Q: The target is the crossover junction endodeoxyribonuclease RuvC from Brachyspira hyodysenteriae: MITLGIDPGFARCGYAFIEAKNSAYKIVDSGLIETFQNQEYNQRLSFIYTQLDELIKKYKPNNAAIEELFFSKNTKTAIKVAEARGVIILALTLNNIEFQEYKPKEVKSQITGNGNANKDAMMKMVNLFTGSNIIQDDTADAVAIALAHASRNRIFNDIK

The starting design is an 89-residue minibinder: SYKKQLKAGERLLKKALKELQDVIDELKEKGMSKKLIKVGKDTKKEVKDFKDKIIPEGKNAPDKPDVIARIVGKILFADTMIFRLEEKL

The predicted pose of the binder on its target:
């Protein structure tokens, strides 16, 4: 079973594909979808869609998880992230991928036991759970989102 | 439902504790290093102390998504440690 985790962003969108295998989790692939200010706005959104659509078709995830947006302020950056998130959801929907939304604090609590965990604590636990040695990786949050969803599904699918 | 998830979480924490004890016993039986046995024992203690605190907390509070998230995370931690210890056998 493959879970897609997404850390939405307009300039930098993190993604991770996690496979549950033999009571362990493995990173199948992770990376960033990057767009730049010198590109046209609509082309940046189109690029996010196209790249994610290609990744979904390549890895064929069974489900996905996306981080919820939380804004203390209504900034131009926050609006663009929300618009990129809409494009991401469209890509999942058109590929018939069911997804759940997670609050950042919820992911941190599940992965580290502390809803206010820093990046170092998050990366340490991501490495433990996936058997990885990530030192500096902009995709760690996407991996954490995918792990939170995959492990929750695995644990609670037997409760029905 | 929160109550169903809490009950399942408690059951799975107890199951993980039993599995941790089984792995600890196998490590001892096969004469594995004291360091590995200590990792197993420390893991079991951490999971047990967590269960003994988190389950009453969850029962005495209205719906708390943070409690469920922390339980899921501790089960993931326990299962990961069991897997890593079993790789050494």
């Amino acid at each position: 079973m493959i879970t897609l985790g997404i850390d939405p962003g307009f300039a930098r969108c993190g993604y991770a594909f996690i496979e549950a295998k033999n009571s362990a989790y493995k990173i199948v692939d992770s990376g960033l979808i990057e767009t730049f200010q010198n590109q046209e706005y609509n082309q940046r959104l189109s690029f996010i869609y196209t790249q994610l659509d290609e990744l979904i078709k390549k890895y064929k995830p069974n489900n996905a998880a996306i981080e919820e947006l939380f804004f203390s302020k209504n900034t131009k950056t926050a609006i663009k992230v929300a618009e990129a998130r809409g494009v991401i959801i469209l890509a999942l929907t058109l590929n018939n991928i069911e997804f759940q939304e997670y609050k950042p604090k919820e992911v941190k609590s599940q992965i580290t036991g502390n809803g206010n965990a820093n990046k170092d604590a998050m990366m340490k636990m991501v490495n433990l759970f996936t058997g990885s040695n990530i030192i500096q990786d902009d995709t760690a949050d996407a991996v954490a989102i995918a792990l939170a969803h995959a492990s929750r599904n695995r644990i609670f699918n037997d409760i029905k | 439902s929160y109550k169903k998830q809490l009950k399942a979480g408690e059951r799975l924490l107890k199951k993980a504790l039993k599995e941790l004890q089984d792995v600890i016993d196998e490590l001892k039986e096969k004469g594995m290093s004291k360091k590995l046995i200590k990792v197993g024992k420390d893991t079991k203690k951490e999971v047990k102390d967590f269960k003994d605190k988190i389950i009453p907390e969850g029962k005495n509070a209205p719906d708390k998504p943070d409690v469920i998230a922390r339980i899921v995370g501790k089960i993931l931690f326990a299962d990961t440690m069991i897997f890593r210890l079993e790789e050494k056998l």

How does it sit on the target?

A: Mostly through its third helix. Binder D66 hydrogen-bonds to target S109, V72 nestles among target Q110, S151, R152, I155 and F156, and L76, F77 and T80 gather around target F129. Binder R84 hydrogen-bonds to the backbone of target L128. From the first helix, Q5 and A8 meet target F156 and I159, respectively. All structures and outcomes here are computed predictions, not measurements.

Q: With that as the reference, what does R70L/I75M do?

A: It is predicted to impair binding. Binder L70 sits more closely against target S109 and G113 than arginine does, and M75 keeps the contact with target I155. However, binder A69 loses target Q110, and binder F77 loses target F129, which may outweigh the gain.

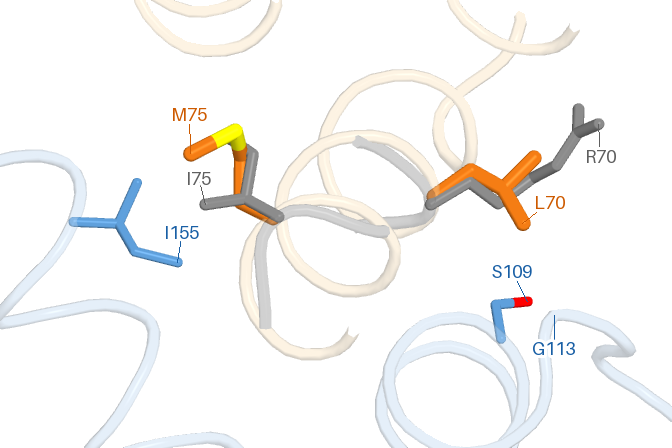
R70L/I75M beside target S109, G113 and I155, with old side chains gray, new ones orange and target residues blue. Each close-up shows one of several predicted models, with close polar atoms joined by dashes; the description keeps to bonds found in a majority of the models.

Q: What about I68R?

A: This design is far less likely to bind, by the model. Binder I68 rests on target F156, whereas the arginine variant has no reliable placement. A charged group may be a poor substitute beside that aromatic ring.

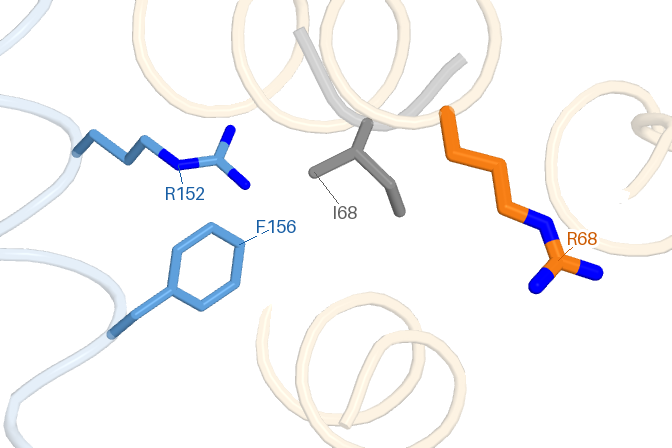
I68R laid onto the earlier design's pose, near target R152 and F156.

Q: And Q5M/I68L?

A: The pair is computed to be unfavorable. Both original binder residues touch target F156, and neither replacement holds a steady contact. Being hydrophobic is apparently not enough.

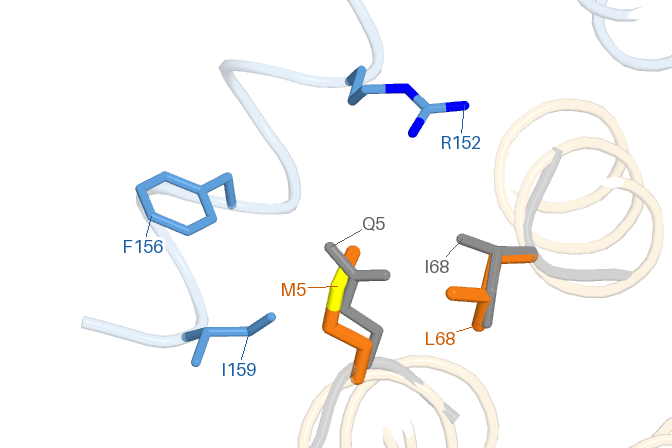
Q5M/I68L with target R152, F156 and I159.

Q: How does Q5F fare?

A: It is predicted to improve binding and becomes the reference. The new ring reaches target I159 as well as F156, plausibly covering this nonpolar patch better than glutamine. Binder D63 also gains a salt bridge to target K105, and binder A69 meets target S109, though binder V72 leaves target F156.

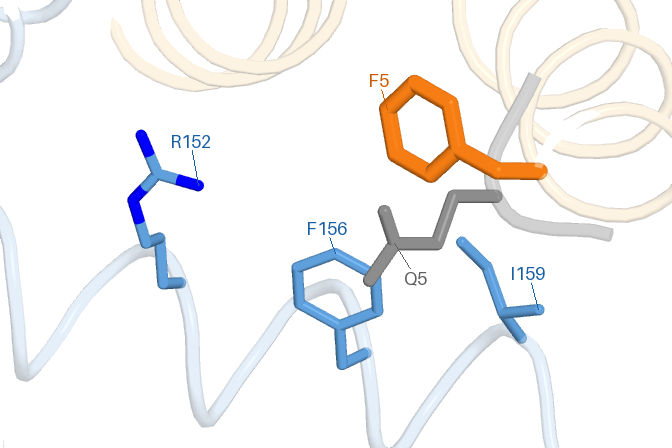
Q5F with target R152, F156 and I159.

Q: What happens with F5S?

A: It is predicted to diminish binding sharply. Serine only grazes target F156 and misses I159, and the new contacts of binder D63 and A69 disappear. It is probably too small and polar for this patch, so F5 stays.

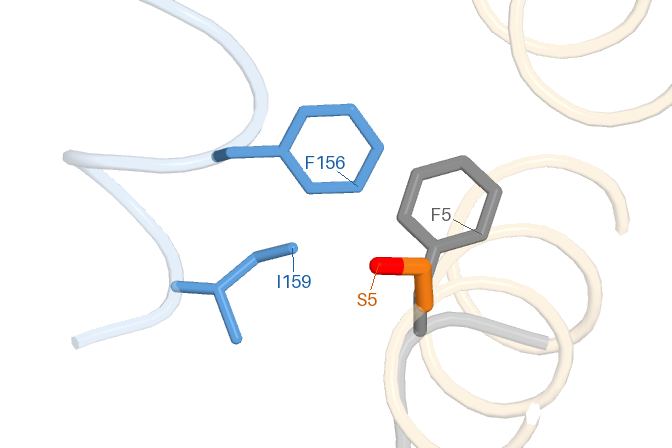
F5S beside target F156 and I159.

Q: And I68L alone, with F5 in place?

A: The mutation is computed to be unfavorable. Leucine loses isoleucine's hold on target F156, and the bridge to target K105 goes too. Since the two side chains are the same size, their branching seems to matter.

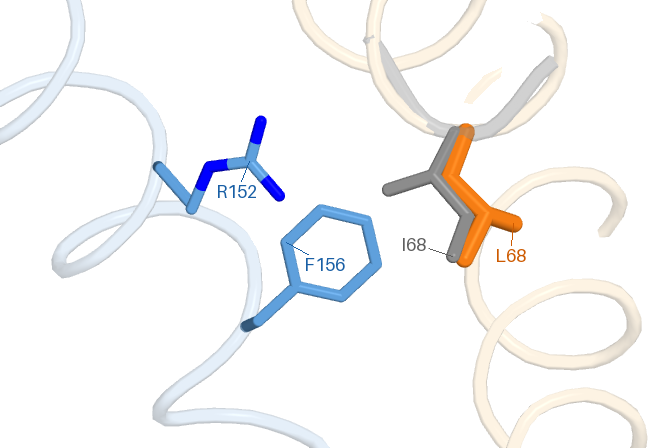
I68L near target R152 and F156.

Q: What does D63E/A69Q do?

A: It makes the design less likely to bind, by the model. In the binder's loop, E63 keeps the negative charge but loses the bridge to target K105. Binder Q69 retains target Q110 and trades S109 for E106. Either mutation could be responsible.

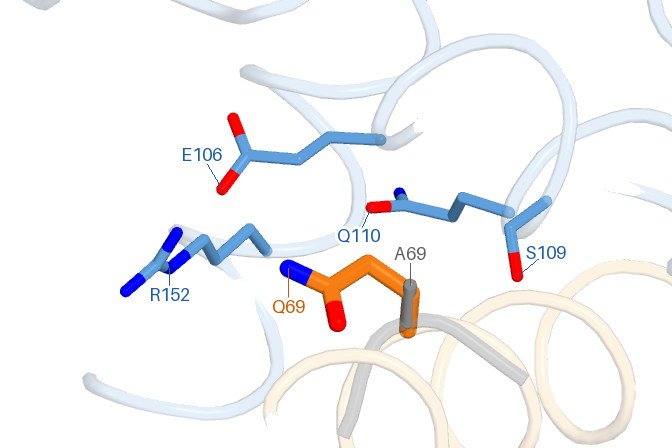
A69Q among target E106, S109, Q110 and R152.

Q: How about R84F?

A: It is predicted to impair binding severely. Phenylalanine cannot donate arginine's hydrogen bond to the backbone of target L128, and it hardly brushes that residue. Binder M81 also loses its contact there, and the bridge to target K105 disappears.

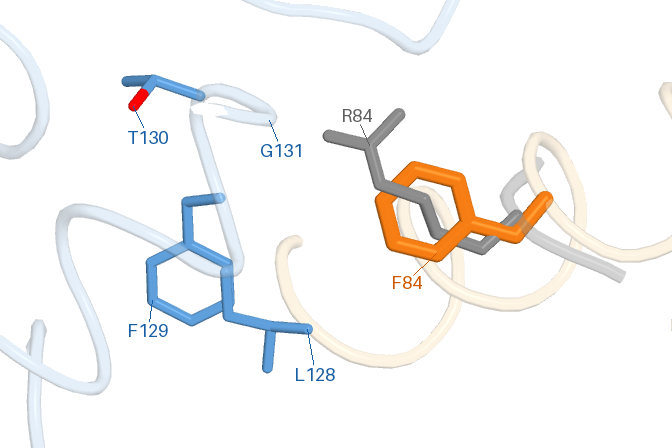
R84F with target L128, F129, T130 and G131.

Q: And R70L/F83I?

A: The pair is computed to be roughly neutral, so the reference stands. Binder L70 again settles against target S109 and G113, while I83 touches target S23 in addition to A24. Such gains may be offset by losing the bridge to target K105 and binder D66's hydrogen bond to target S109.

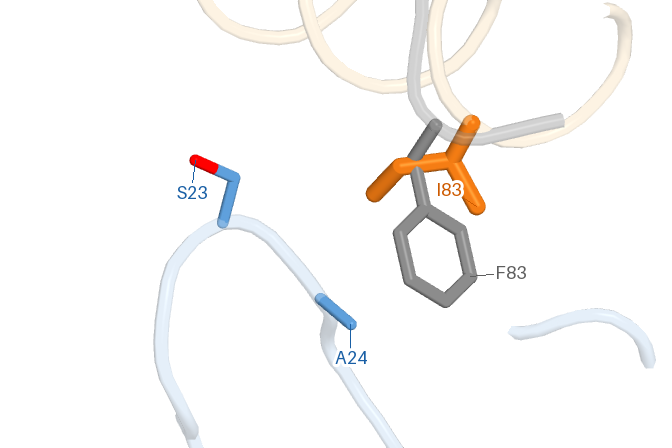
F83I beside target S23 and A24.

Q: What comes of L76K/M81L?

A: This design is much less likely to bind, by the model. Binder K76 keeps leucine's neighbors, target Y25, F129 and S151, and adds hydrogen bonds to target S151 and the L147 backbone. Binder position 81 still touches target L128. Burying lysine's charge may cost more than those bonds repay, although its effect is not isolated.

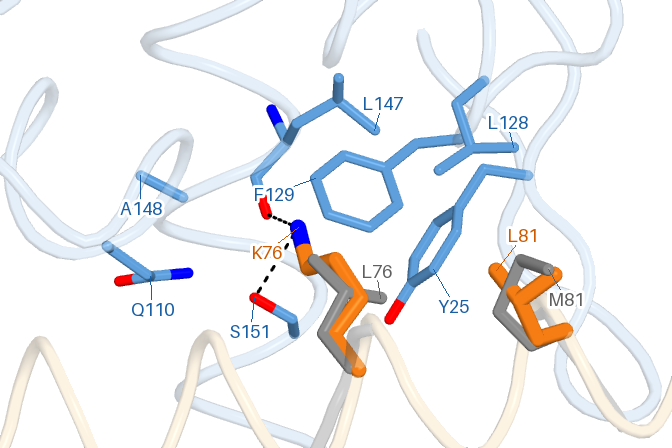
L76K/M81L with target Y25, L128, F129, L147 and S151.

Q: What about A69F/V72D?

A: Together they are predicted to diminish binding. Binder F69 leaves target S109 and spreads across Y102, E106, Q110 and R152, while D72 keeps valine's contacts with target Q110, R152 and I155. One possible cost is shielding aspartate from water without a salt bridge in return.

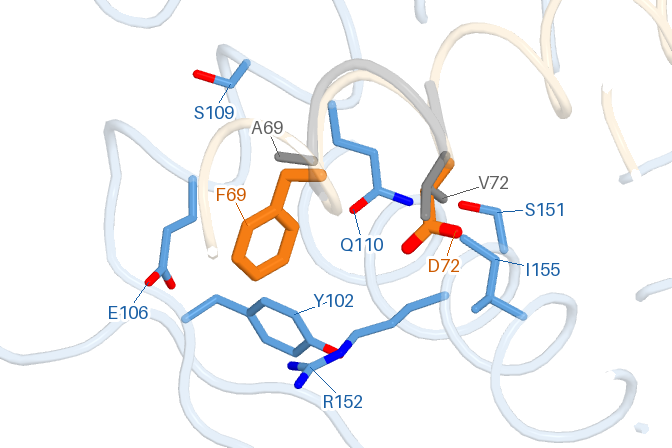
A69F/V72D among target Y102, E106, Q110, R152 and I155.

Q: And F5E/I75L?

A: The combination is computed to be strongly unfavorable. Binder E5 touches target I159 but loses F156, while position 75 stays on target I155. As with F5S, losing the aromatic ring is a plausible cause, though I75L may contribute.

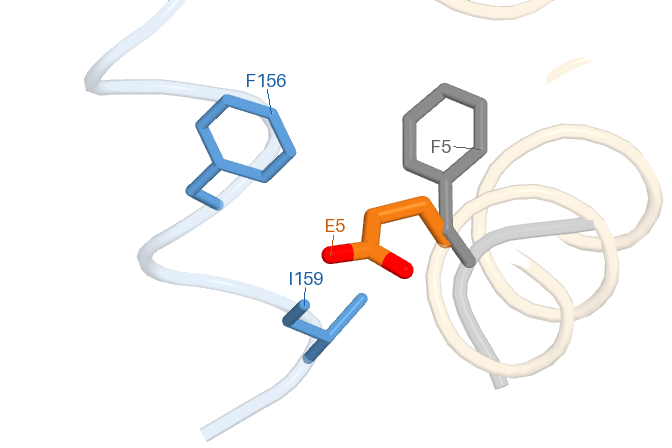
F5E beside target F156 and I159.

Q: How does R84M fare?

A: It is predicted to diminish binding greatly. Methionine lies against target L128 without the backbone hydrogen bond, and binder M81 again loses its contact. Taken with R84F, this suggests that nonpolar contact cannot replace arginine's polar tip.

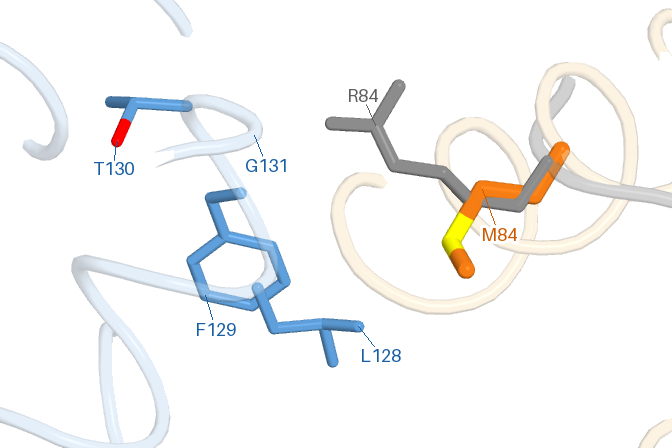
R84M with target L128, F129, T130 and G131.

Q: What does D63S/G73D do?

A: By the model, it leaves the design far less likely to bind. In the reference, binder D63 pairs with target K105 and G73 just skims target Q110. The variant has no dependable pose, so there are no new contacts to explain the result. Removing the salt bridge or crowding the glycine site could each hurt.

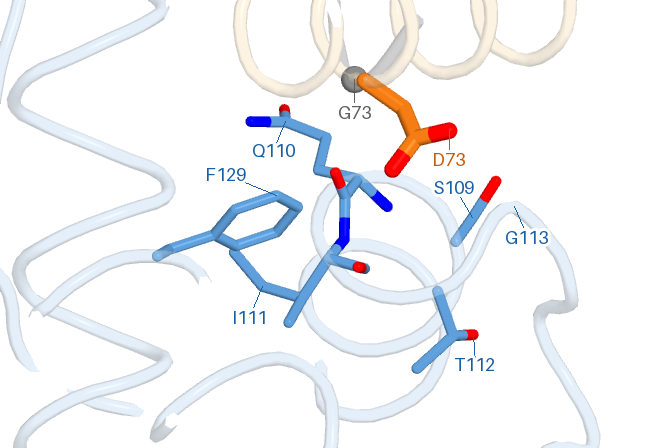
G73D near target S109, Q110, I111 and F129.

Q: And I68F?

A: It is predicted to impair binding. The ring keeps target F156 and adds R152, but binder D63 and M81 lose their target partners. Isoleucine appears to fit here better than phenylalanine, leucine or arginine.

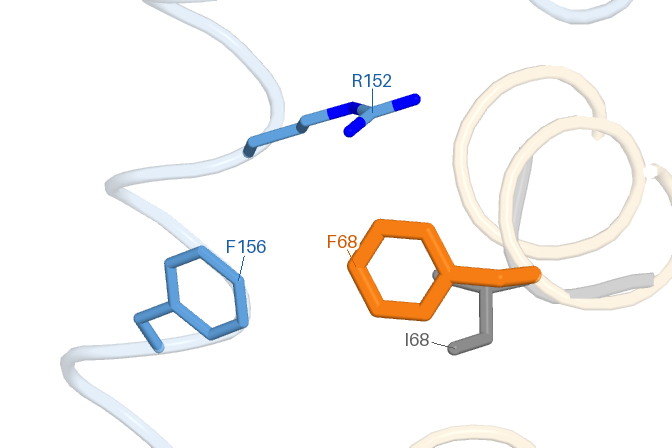
I68F beside target R152 and F156.

Q: What happens with V72L/L76M?

A: The pair is predicted to boost binding and joins Q5F in the reference. Binder L72 offers a larger side chain to the same target residues, Q110, R152 and I155. Binder M76 keeps target F129 and S151 while exchanging Y25 for Q110. Leucine's bulk and methionine's flexibility may fill this surface better, but neither can be credited alone.

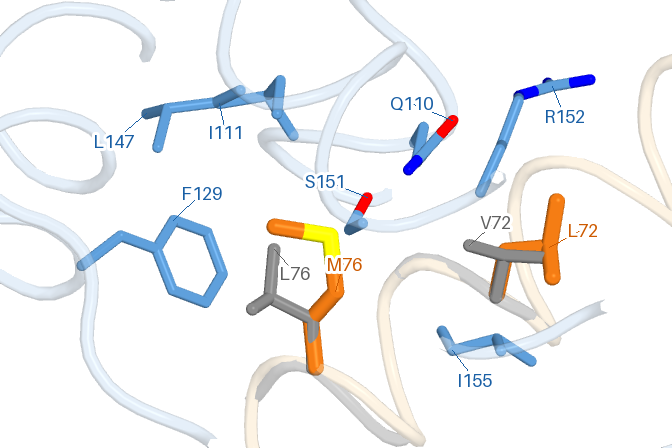
V72L/L76M among target Q110, F129, S151, R152 and I155.

Q: How about G73L/T80Y?

A: That is computed to be highly unfavorable, and it is not kept. Binder L73 presses on target F129, which glycine only grazes, while Y80 loses F129 and retains target L128. Binder D66 loses its hydrogen bond, I75 leaves target I155, and M76 shifts from target Q110 to I111. The added bulk may unseat the helix.

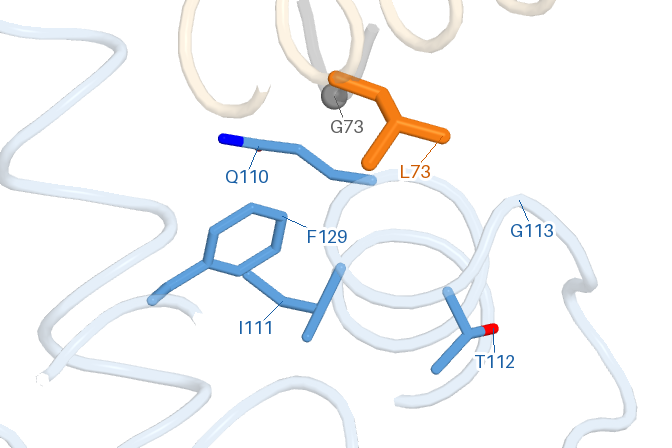
G73L near target Q110, I111, G113 and F129.

Q: Which design is best overall?

A: The one carrying Q5F/V72L/L76M, which has a confidently modelled interface and is predicted to improve binding greatly over the start. Its sequence is: SYKKFLKAGERLLKKALKELQDVIDELKEKGMSKKLIKVGKDTKKEVKDFKDKIIPEGKNAPDKPDVIARILGKIMFADTMIFRLEEKL

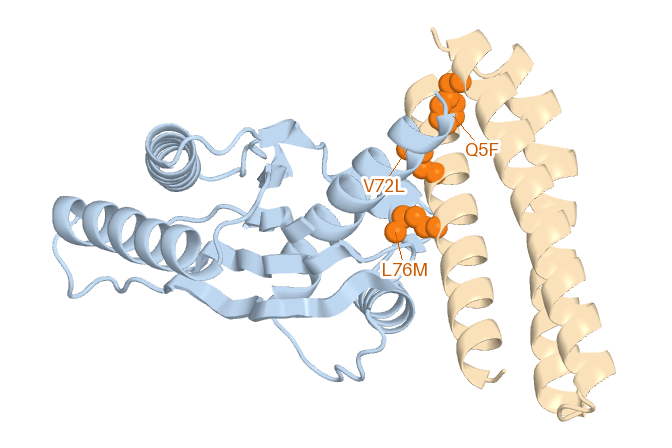
The whole final complex, with the target pale blue, the binder pale orange and the Q5F/V72L/L76M side chains as orange spheres.

Q: So what does this target want from a binder?

A: The predictions favor a largely nonpolar helix face with polar anchors. At its center, binder L72 and M76 cover target Q110, F129, S151, R152 and I155, supported by binder I75, F77, T80 and F83. An aromatic ring at binder position 5 suits target F156 and I159. The anchors are binder D66 to target S109, D79 in a salt bridge with target R154, and R84 to the backbone of target L128, with R84 the only one probed directly. Isoleucine is preferred at binder position 68, although it is not among the best design's steady contacts.

The predictions disfavor serine at binder position 5 and hydrophobic replacements for R84. Paired mutations also suggest avoiding charge at binder positions 5, 72 and 76, and keeping 69, 73 and 80 small. Extra contacts alone do not make a design more likely to bind, by the model, especially when existing hydrogen bonds or salt bridges are lost.